Scientist: What surface does this antibody Fv cover on its target, a stress-induced protein from Pseudomonas? Here are the sequences.

Target: MFDLLKPTLYVRVYRNRMLIRELQAQREQDVHASFSTERLLVGQFNEARVALRQAIKLMLRGKWMSMAPTILVQPMEMTEGGLSQVEERIFHELGAGVGGRRVRVHIGDELNDEAVRRQLDGR

Starting design: VH: QVQLVESGGGVVQPGRSLRLSCAASGFTLSEYEMHWVRQAPGKGLEWVAVMVGVIKFTDYVDSVKGRFTISRDNSKNTLYLQMNRLRAEDTAVYYCARDDVTKDEDGILDDFNGLDVWGQGTTVTVSS VL: DIQMTQSPSSLSASVGDRVTITCRASQGISNYLGWYQQKPGKAPKRLIYAASTLDSGVPSRFSGSGSGTEFTLTISSVQPEDFVTYYCLQYFALPYTFGGGTKVEIK

Folding the sequences together gives this model.
């Protein structure tokens, strides 16, 4: 019952684009903003944060129980050779900066809904 | 002088496509949440679709998901509704409308007050 | 989706009468409720937003009340131009939904 009221979001980050999936509602939203630079997938942090926060606010608009979401953030580009600790921190701060109650960063292959839940629950 | 003008309505056969336009003047369309609302002959109002311009957020009433696409051209300050695989039940007057919104400290659309500006409507008739 | 039940579907009134129209939401919508007037062949016009705030240029004989799930539009003294159709709109959540409408008729 309460798990159905707690939003779970899967955020895939691309160059100047984020694809946001709300697992409970089975919906996705594609959003665009100018946050990438030549060297960093998220170089303009506030641009990414504002765009993501706006998208989440619209997606969760009117939810009966407005609870802080659980968010998995996955960079989908510029991950060759792995991420530095600083880069991983940036993605974690992106999820936290938009009001994520629990935030995890995933690097690797795209996940299905069940795998997303396991990543967030396995802490 | 804020104004919305719809165009592109007409009579089409089921299964065909039609694109509606909504030209905005007196305000910048991309700064607002924009909607399509329709009214079947002799019936009430039905919300159809929304676009939030800054981040290209879109949403649709279930009956048109996968068939209708809302979009815009900022250089023409014009909103569009691409309607594919039209059905008889899509027959209606189609209005575009502006949501009355304000922004918070981050520029995020926050305070919604409903649809304050409406166009005159354009009629779509789907019949064999 | 939030269902808006608007009543009555039609009513008859004489000029000067007090008219009351109600909308009930299937769940709480706070004050995210608007009232719209539609004349035949015309687009809807917003009368009231935030359940009770009168829109600019709307005559003071119109008023709105309520919050949560129960909302009322009142016309304190109906004028000849008020014999048209009225809709409520919830804009609390997507999809936005309208009430079924109330046609106010002369007599």
């Amino acid at each position: 019952m309460f798990d159905l009221l707690k939003p779970t979001l899967y955020v895939r980050v691309y160059r100047n684009r984020m694809l946001i999936r709300e697992l409970q509602a089975q919906r996705e939203q594609d959003v665009h903003a100018s946050f990438s630079t030549e060297r960093l997938l998220v170089g303009q942090f506030n641009e990414a944060r504002v765009a993501l926060r706006q998208a989440i606010k619209l997606m969760l608009r009117g939810k009966w129980m407005s609870m802080a979401p659980t968010i998995l953030v996955q960079p989908m580009e510029m991950t060759e050779g792995g991420l530095s600790q600083v880069e991983e921190r940036i993605f974690h701060e992106l999820g936290a900066g938009v009001g994520g109650r629990r935030v995890r960063v995933h690097i690797g292959d795209e996940l299905n809904d069940e795998a997303v839940r396991r990543q967030l629950d396995g802490r | 002088q804020v104004q919305l003008v719809e165009s592109g309505g007409g009579v089409v056969q089921p299964g065909r496509s039609l694109r509606l336009s909504c030209a905005a003047s007196g305000f910048t369309l991309s700064e607002y949440e924009m909607h399509w609302v329709r009214q079947a002959p002799g019936k009430g109002l039905e919300w159809v679709a929304v676009m939030v311009g800054v981040i290209k957020f879109t949403d649709y009433v279930d009956s048109v998901k996968g068939r209708f696409t809302i979009s815009r051209d900022n250089s023409k300050n014009t909103l569009y509704l691409q309607m594919n695989r039209l059905r008889a039940e899509d027959t209606a007057v189609y209005y575009c409308a502006r949501d009355d919104v304000t922004k918070d400290e981050d520029g995020i659309l926050d305070d919604f007050n409903g649809l304050d500006v409406w166009g005159q409507g354009t009629t779509v008739t789907v019949s064999s | 989706d939030i269902q808006m039940t608007q009543s009555p579907s039609s009513l008859s009134a004489s000029v000067g009468d007090r008219v009351t129209i109600t909308c009930r939401a299937s769940q709480g919508i706070s004050n995210y409720l608007g009232w719209y007037q539609q004349k035949p062949g015309k687009a809807p016009k917003r009368l009231i937003y935030a359940a009770s705030t009168l829109d600019s240029g709307v005559p003071s004989r119109f008023s709105g009340s309520g919050s949560g799930t129960e909302f009322t539009l009142t016309i304190s003294s109906v004028q000849p131009e008020d014999f048209v159709t009225y809709y409520c709109l919830q804009y609390f959540a997507l999809p936005y939904t309208f009430g079924g409408g109330t046609k106010v008729e002369i007599k």

Colleague: It covers a helical stretch carrying Arg49, Arg53, Lys57 and Leu58, a strand from Arg27 to His32, and Arg61 in a loop. Binder residues are marked VH or VL, and the rest belong to the target. Numbering is sequential along each chain. All structures and binding changes here are computed, and none is confirmed by measurement.

Scientist: The first candidate is VH E33M/F112I. VH Glu33 in CDR-H1 forms a salt bridge with Arg61, and VH Phe112 in CDR-H3 rests against that arginine. What happens?

Colleague: Predicted binding is about unchanged, so the starting design stays. VH Met33 touches Leu58 and VH Ile112 still meets Arg61, while VL Tyr96 loses its hold on the arginine. New nonpolar contact may offset the lost salt bridge, but the edits' effects can't be separated.

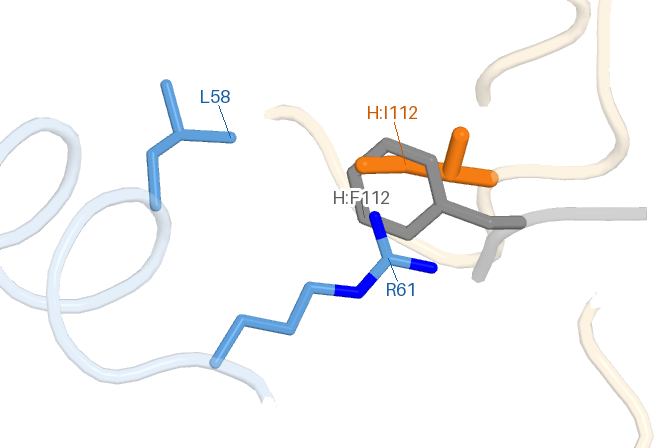
VH F112I near target Leu58 and Arg61, with the old side chain gray, the new one orange and target residues blue. Only one of the repeated predictions is pictured each time, with dashes for its possible hydrogen bonds; some don't hold up in repeat predictions, and the text doesn't count them.

Scientist: What about VH F57E? That CDR-H2 phenylalanine lies against Gln29, Leu58 and Met59.

Colleague: It underperforms badly in silico and is dropped. The prediction gives no reliable placement, so new contacts can't be described. A carboxylate is probably a poor substitute for a ring on this largely nonpolar patch.

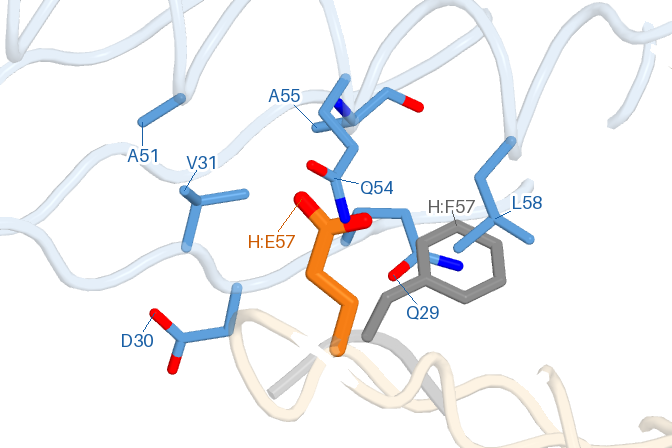
VH F57E with nearby target residues, including Gln29, Val31 and Leu58.

Scientist: And VH I108V, in CDR-H3? The isoleucine touches Val50, Arg53 and Gln54.

Colleague: That is predicted to stabilize the complex, and it becomes the best design so far. The valine keeps Arg53 and Gln54 but no longer reaches Val50. A shorter branched side chain may sit more comfortably against the helix, though the contacts alone don't explain the gain.

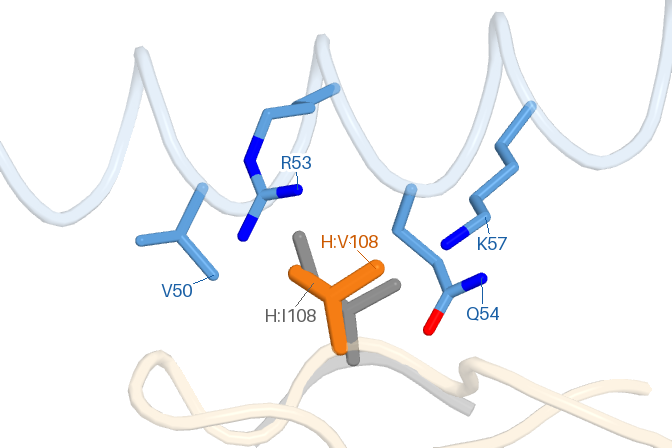
VH I108V beside target Val50, Arg53, Gln54 and Lys57.

Scientist: Suppose we add VH F57V, again replacing the ring against Gln29, Leu58 and Met59.

Colleague: The candidate underperforms in silico, so VH Phe57 stays. The valine touches Gln29, Val31, Ala55 and Leu58 but misses Met59, and neighboring VH Ile55 loses Val31 and Ala55. Being nonpolar seems insufficient here, and the ring's reach probably matters too.

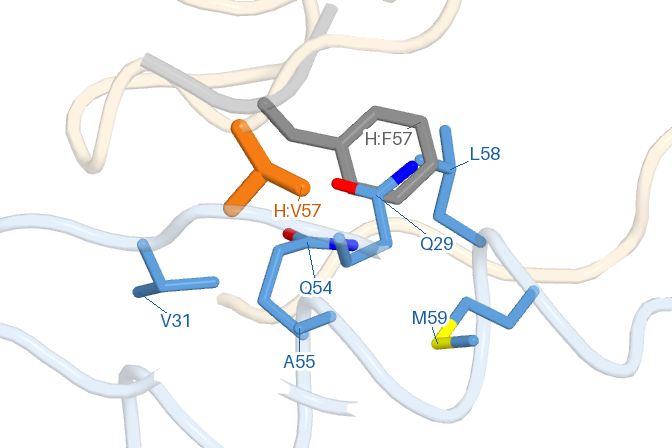
VH F57V among target residues including Gln29, Val31, Leu58 and Met59.

Scientist: How does VL Y96F fare? This CDR-L3 tyrosine leans on Arg61 and hydrogen-bonds to it.

Colleague: It outperforms the best design so far in silico and is carried forward with VH I108V. The ring still lies against Arg61. Its hydrogen bond is gone, as is one from the VL Tyr91 backbone, but VH Asp99 gains a salt bridge to the arginine. Removing the hydroxyl may let Arg61 settle with a charged partner. VH Lys56 also picks up contact with His32.

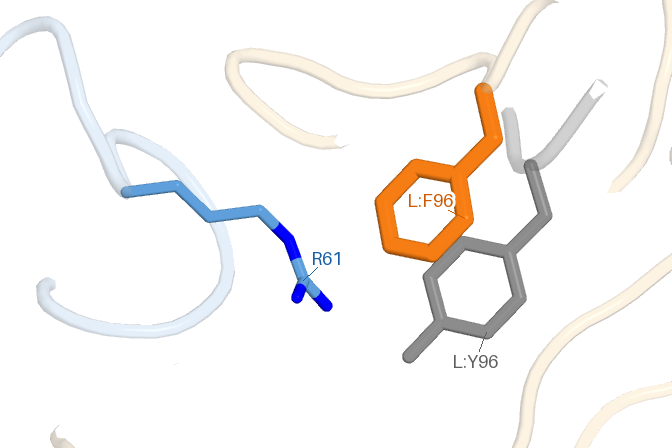
VL Y96F next to target Arg61.

Scientist: Take VH D106Y. The CDR-H3 aspartate makes salt bridges with Arg49 and Arg53 and touches Val50.

Colleague: The edit is predicted to destabilize the complex and isn't kept. The tyrosine rests against both arginines but can't balance their charge, which likely costs more than the ring contact returns.

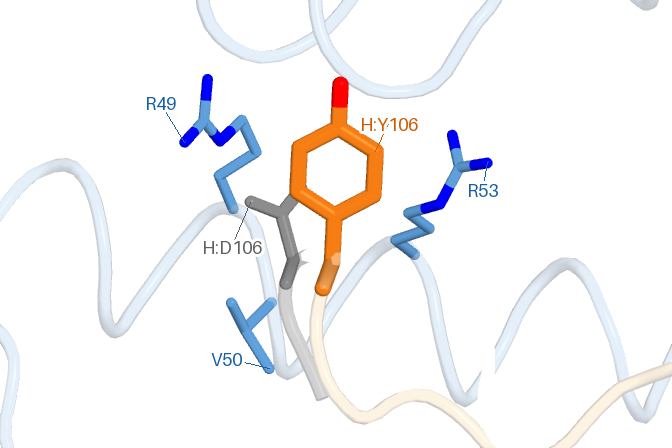
VH D106Y with target Arg49, Val50 and Arg53.

Scientist: What of VL Y91S/F96W? VL Tyr91 only grazes Arg61, while VL Phe96 sits against it.

Colleague: Together they underperform in silico and are set aside. Both new residues make only marginal contact with Arg61, and VH Ile55 loses a backbone hydrogen bond to His32. Tryptophan may be too bulky, or the serine may remove support within the binder. This candidate can't distinguish the two.

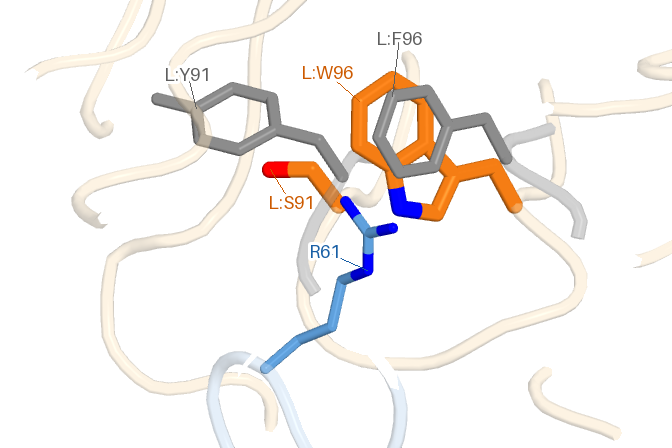
VL Y91S/F96W around target Arg61.

Scientist: And VH V108I, restoring the original residue? The valine currently touches Arg53 and Gln54.

Colleague: The reversal is predicted to destabilize the complex, so valine remains. The isoleucine regains Val50, but VH Asp106 loses its own contact there. Perhaps the extra carbon crowds the loop. Valine is favored with or without VL Y96F, despite touching less of the target.

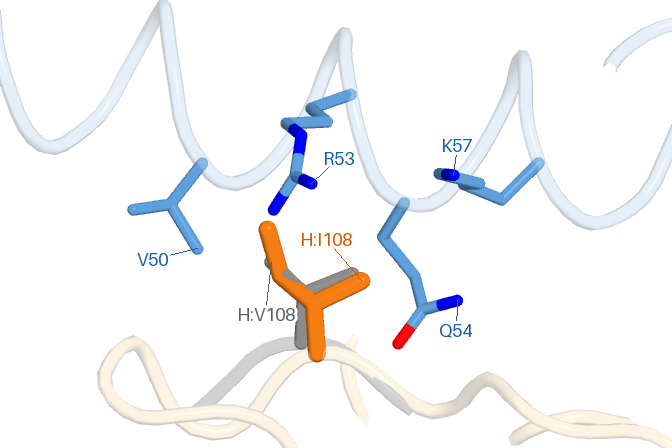
VH V108I near target Val50, Arg53, Gln54 and Lys57.

Scientist: Consider VH F112M. The phenylalanine now lies across Lys57, Leu58 and Arg61.

Colleague: It underperforms in silico and is dropped. Methionine keeps Leu58 and Arg61 but loses Lys57, and the contacts of VH Ile55 and VH Lys56 with His32 disappear. A flexible chain probably supports the long basic side chains less well than a flat ring.

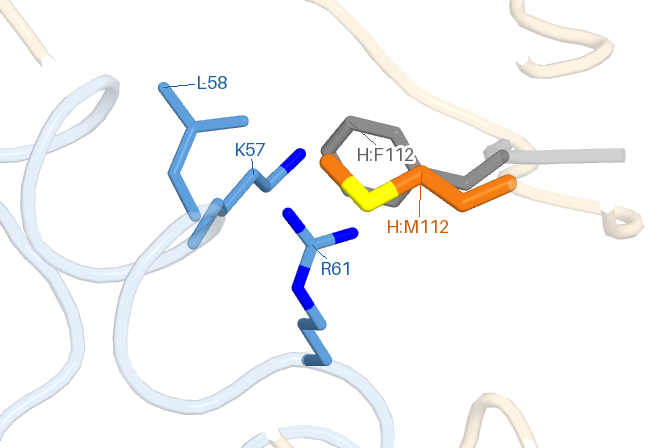
VH F112M with target Lys57, Leu58 and Arg61.

Scientist: What about VH F112L, replacing the same ring on Lys57, Leu58 and Arg61?

Colleague: This is predicted to destabilize the complex too, so phenylalanine stays. The leucine finds no consistent contact with the target, and the salt bridge from VH Asp99 to Arg61 is lost. The ring may help position that arginine. Isoleucine was tolerated here earlier, but alongside VH E33M and before the retained edits.

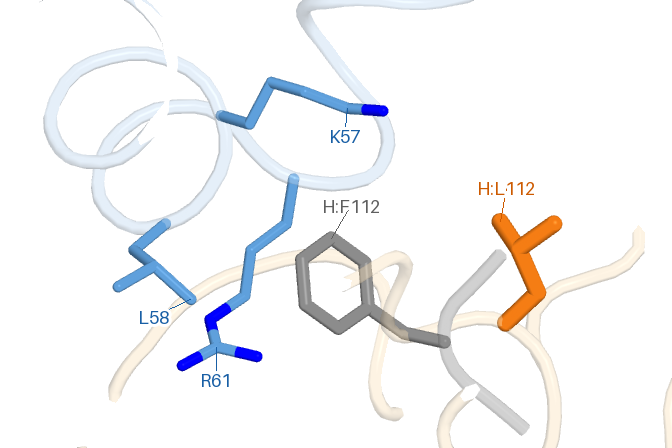
VH F112L with target Lys57, Leu58 and Arg61.

Scientist: Next is VH V54S/VL F92S. VH Val54 in CDR-H2 just brushes His32. VL Phe92 in CDR-L3 touches Gly62 and Lys63, with a backbone hydrogen bond to Gly62.

Colleague: The pair outperforms in silico, and both edits join the best design so far. VH Ser54 remains peripheral. VL Ser92 keeps the backbone bond without the ring's contacts, and VL Tyr32 now meets Arg61 and Met65. Removing the ring may make room for that tyrosine, and serine may suit an exposed edge, but neither edit can be credited alone.

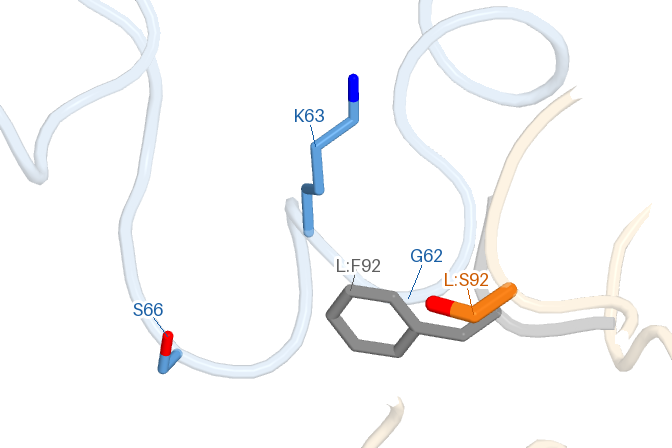
VL F92S near target Gly62, Lys63 and Ser66.

Scientist: How about VH D106L/V108L? The aspartate pairs with Arg49 and Arg53 and touches Val50, and the valine now rests on Gln54.

Colleague: That is predicted to destabilize the complex severely and is discarded. VH Leu106 has no lasting contact, VH Leu108 touches Val50 and Gln54, and VH Asp104 loses its salt bridge to Arg53. Lost charge pairing and crowding could both contribute, consistent with the single edits at these positions.

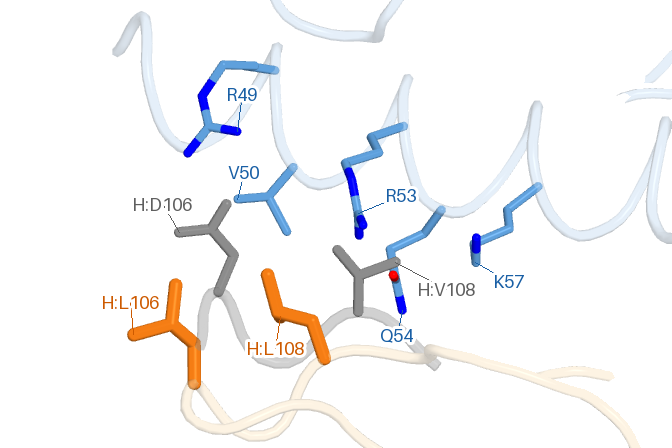
VH D106L/V108L along target Arg49, Val50, Arg53, Gln54 and Lys57.

Scientist: And VH S54D/F57H? The serine skims His32, while the phenylalanine covers Gln29, Val31, Leu58 and Met59.

Colleague: It underperforms by a wide margin in silico, so neither edit is kept. VH Asp54 makes no stable contact. VH His57 touches Val31, Gln54, Ala55 and Leu58 but loses Gln29 and Met59, and the VH Ile55 backbone bond to His32 goes. A smaller, more polar ring probably suits this patch poorly, although the added charge may share the blame.

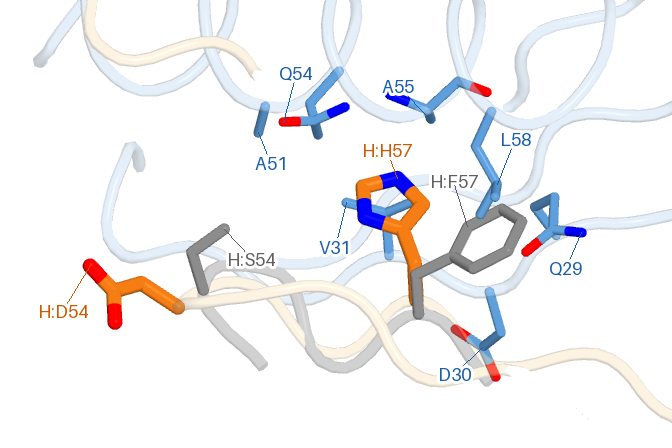
VH S54D/F57H with target residues including Gln29, Val31, Ala55 and Leu58.

Scientist: What does VL Y32F do? This CDR-L1 tyrosine lies against Arg61, Gly62 and Met65.

Colleague: Predicted binding is essentially level, and tyrosine stays. Phenylalanine makes the same contacts, suggesting that the hydroxyl contributes little.

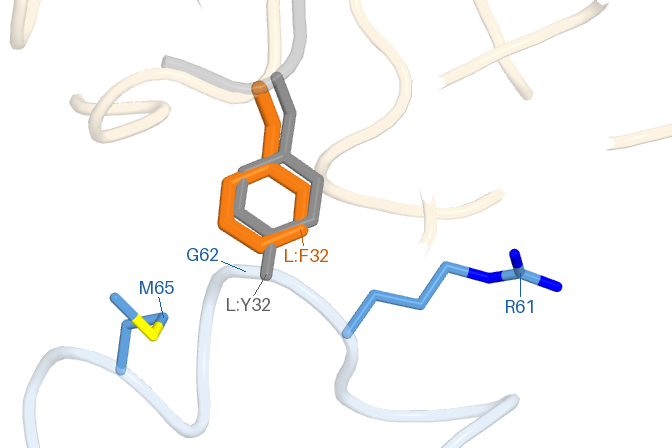
VL Y32F beside target Arg61, Gly62 and Met65.

Scientist: Which design is best overall?

Colleague: The one carrying VH V54S/I108V and VL F92S/Y96F. It far outperforms the starting design in silico, with a confidently modelled interface.

Final design: VH: QVQLVESGGGVVQPGRSLRLSCAASGFTLSEYEMHWVRQAPGKGLEWVAVMVGSIKFTDYVDSVKGRFTISRDNSKNTLYLQMNRLRAEDTAVYYCARDDVTKDEDGVLDDFNGLDVWGQGTTVTVSS VL: DIQMTQSPSSLSASVGDRVTITCRASQGISNYLGWYQQKPGKAPKRLIYAASTLDSGVPSRFSGSGSGTEFTLTISSVQPEDFVTYYCLQYSALPFTFGGGTKVEIK

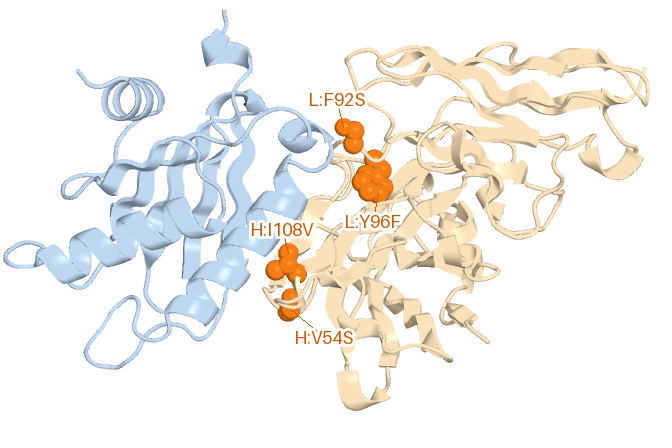
The whole final complex, with the target pale blue, the binder pale orange and side chains that differ from the start as orange spheres.

Scientist: So what does this target want from a binder?

Colleague: The predictions favor acidic residues facing its positive charges, especially VH Asp106 at Arg49 and Arg53. VH Asp104 also pairs with Arg53, VH Asp110 with Lys57 and VH Asp59 with Arg27, though those positions are untested. Arg61 is best served by nearby carboxylates, VH Glu33 and VH Asp99, and by the rings of VH Phe112, VL Phe96 and VL Tyr32. The nonpolar patch around Val31, Leu58 and Met59 favors VH Phe57, beside VH Ile55 and its backbone bond to His32. Compact residues fare well elsewhere: valine at VH 108 and, as a pair, serines at VH 54 and VL 92.

The predictions argue against shrinking VH Phe57 or making it polar, removing the charge at VH 106, enlarging VH Val108, or swapping VH Phe112 for methionine or leucine.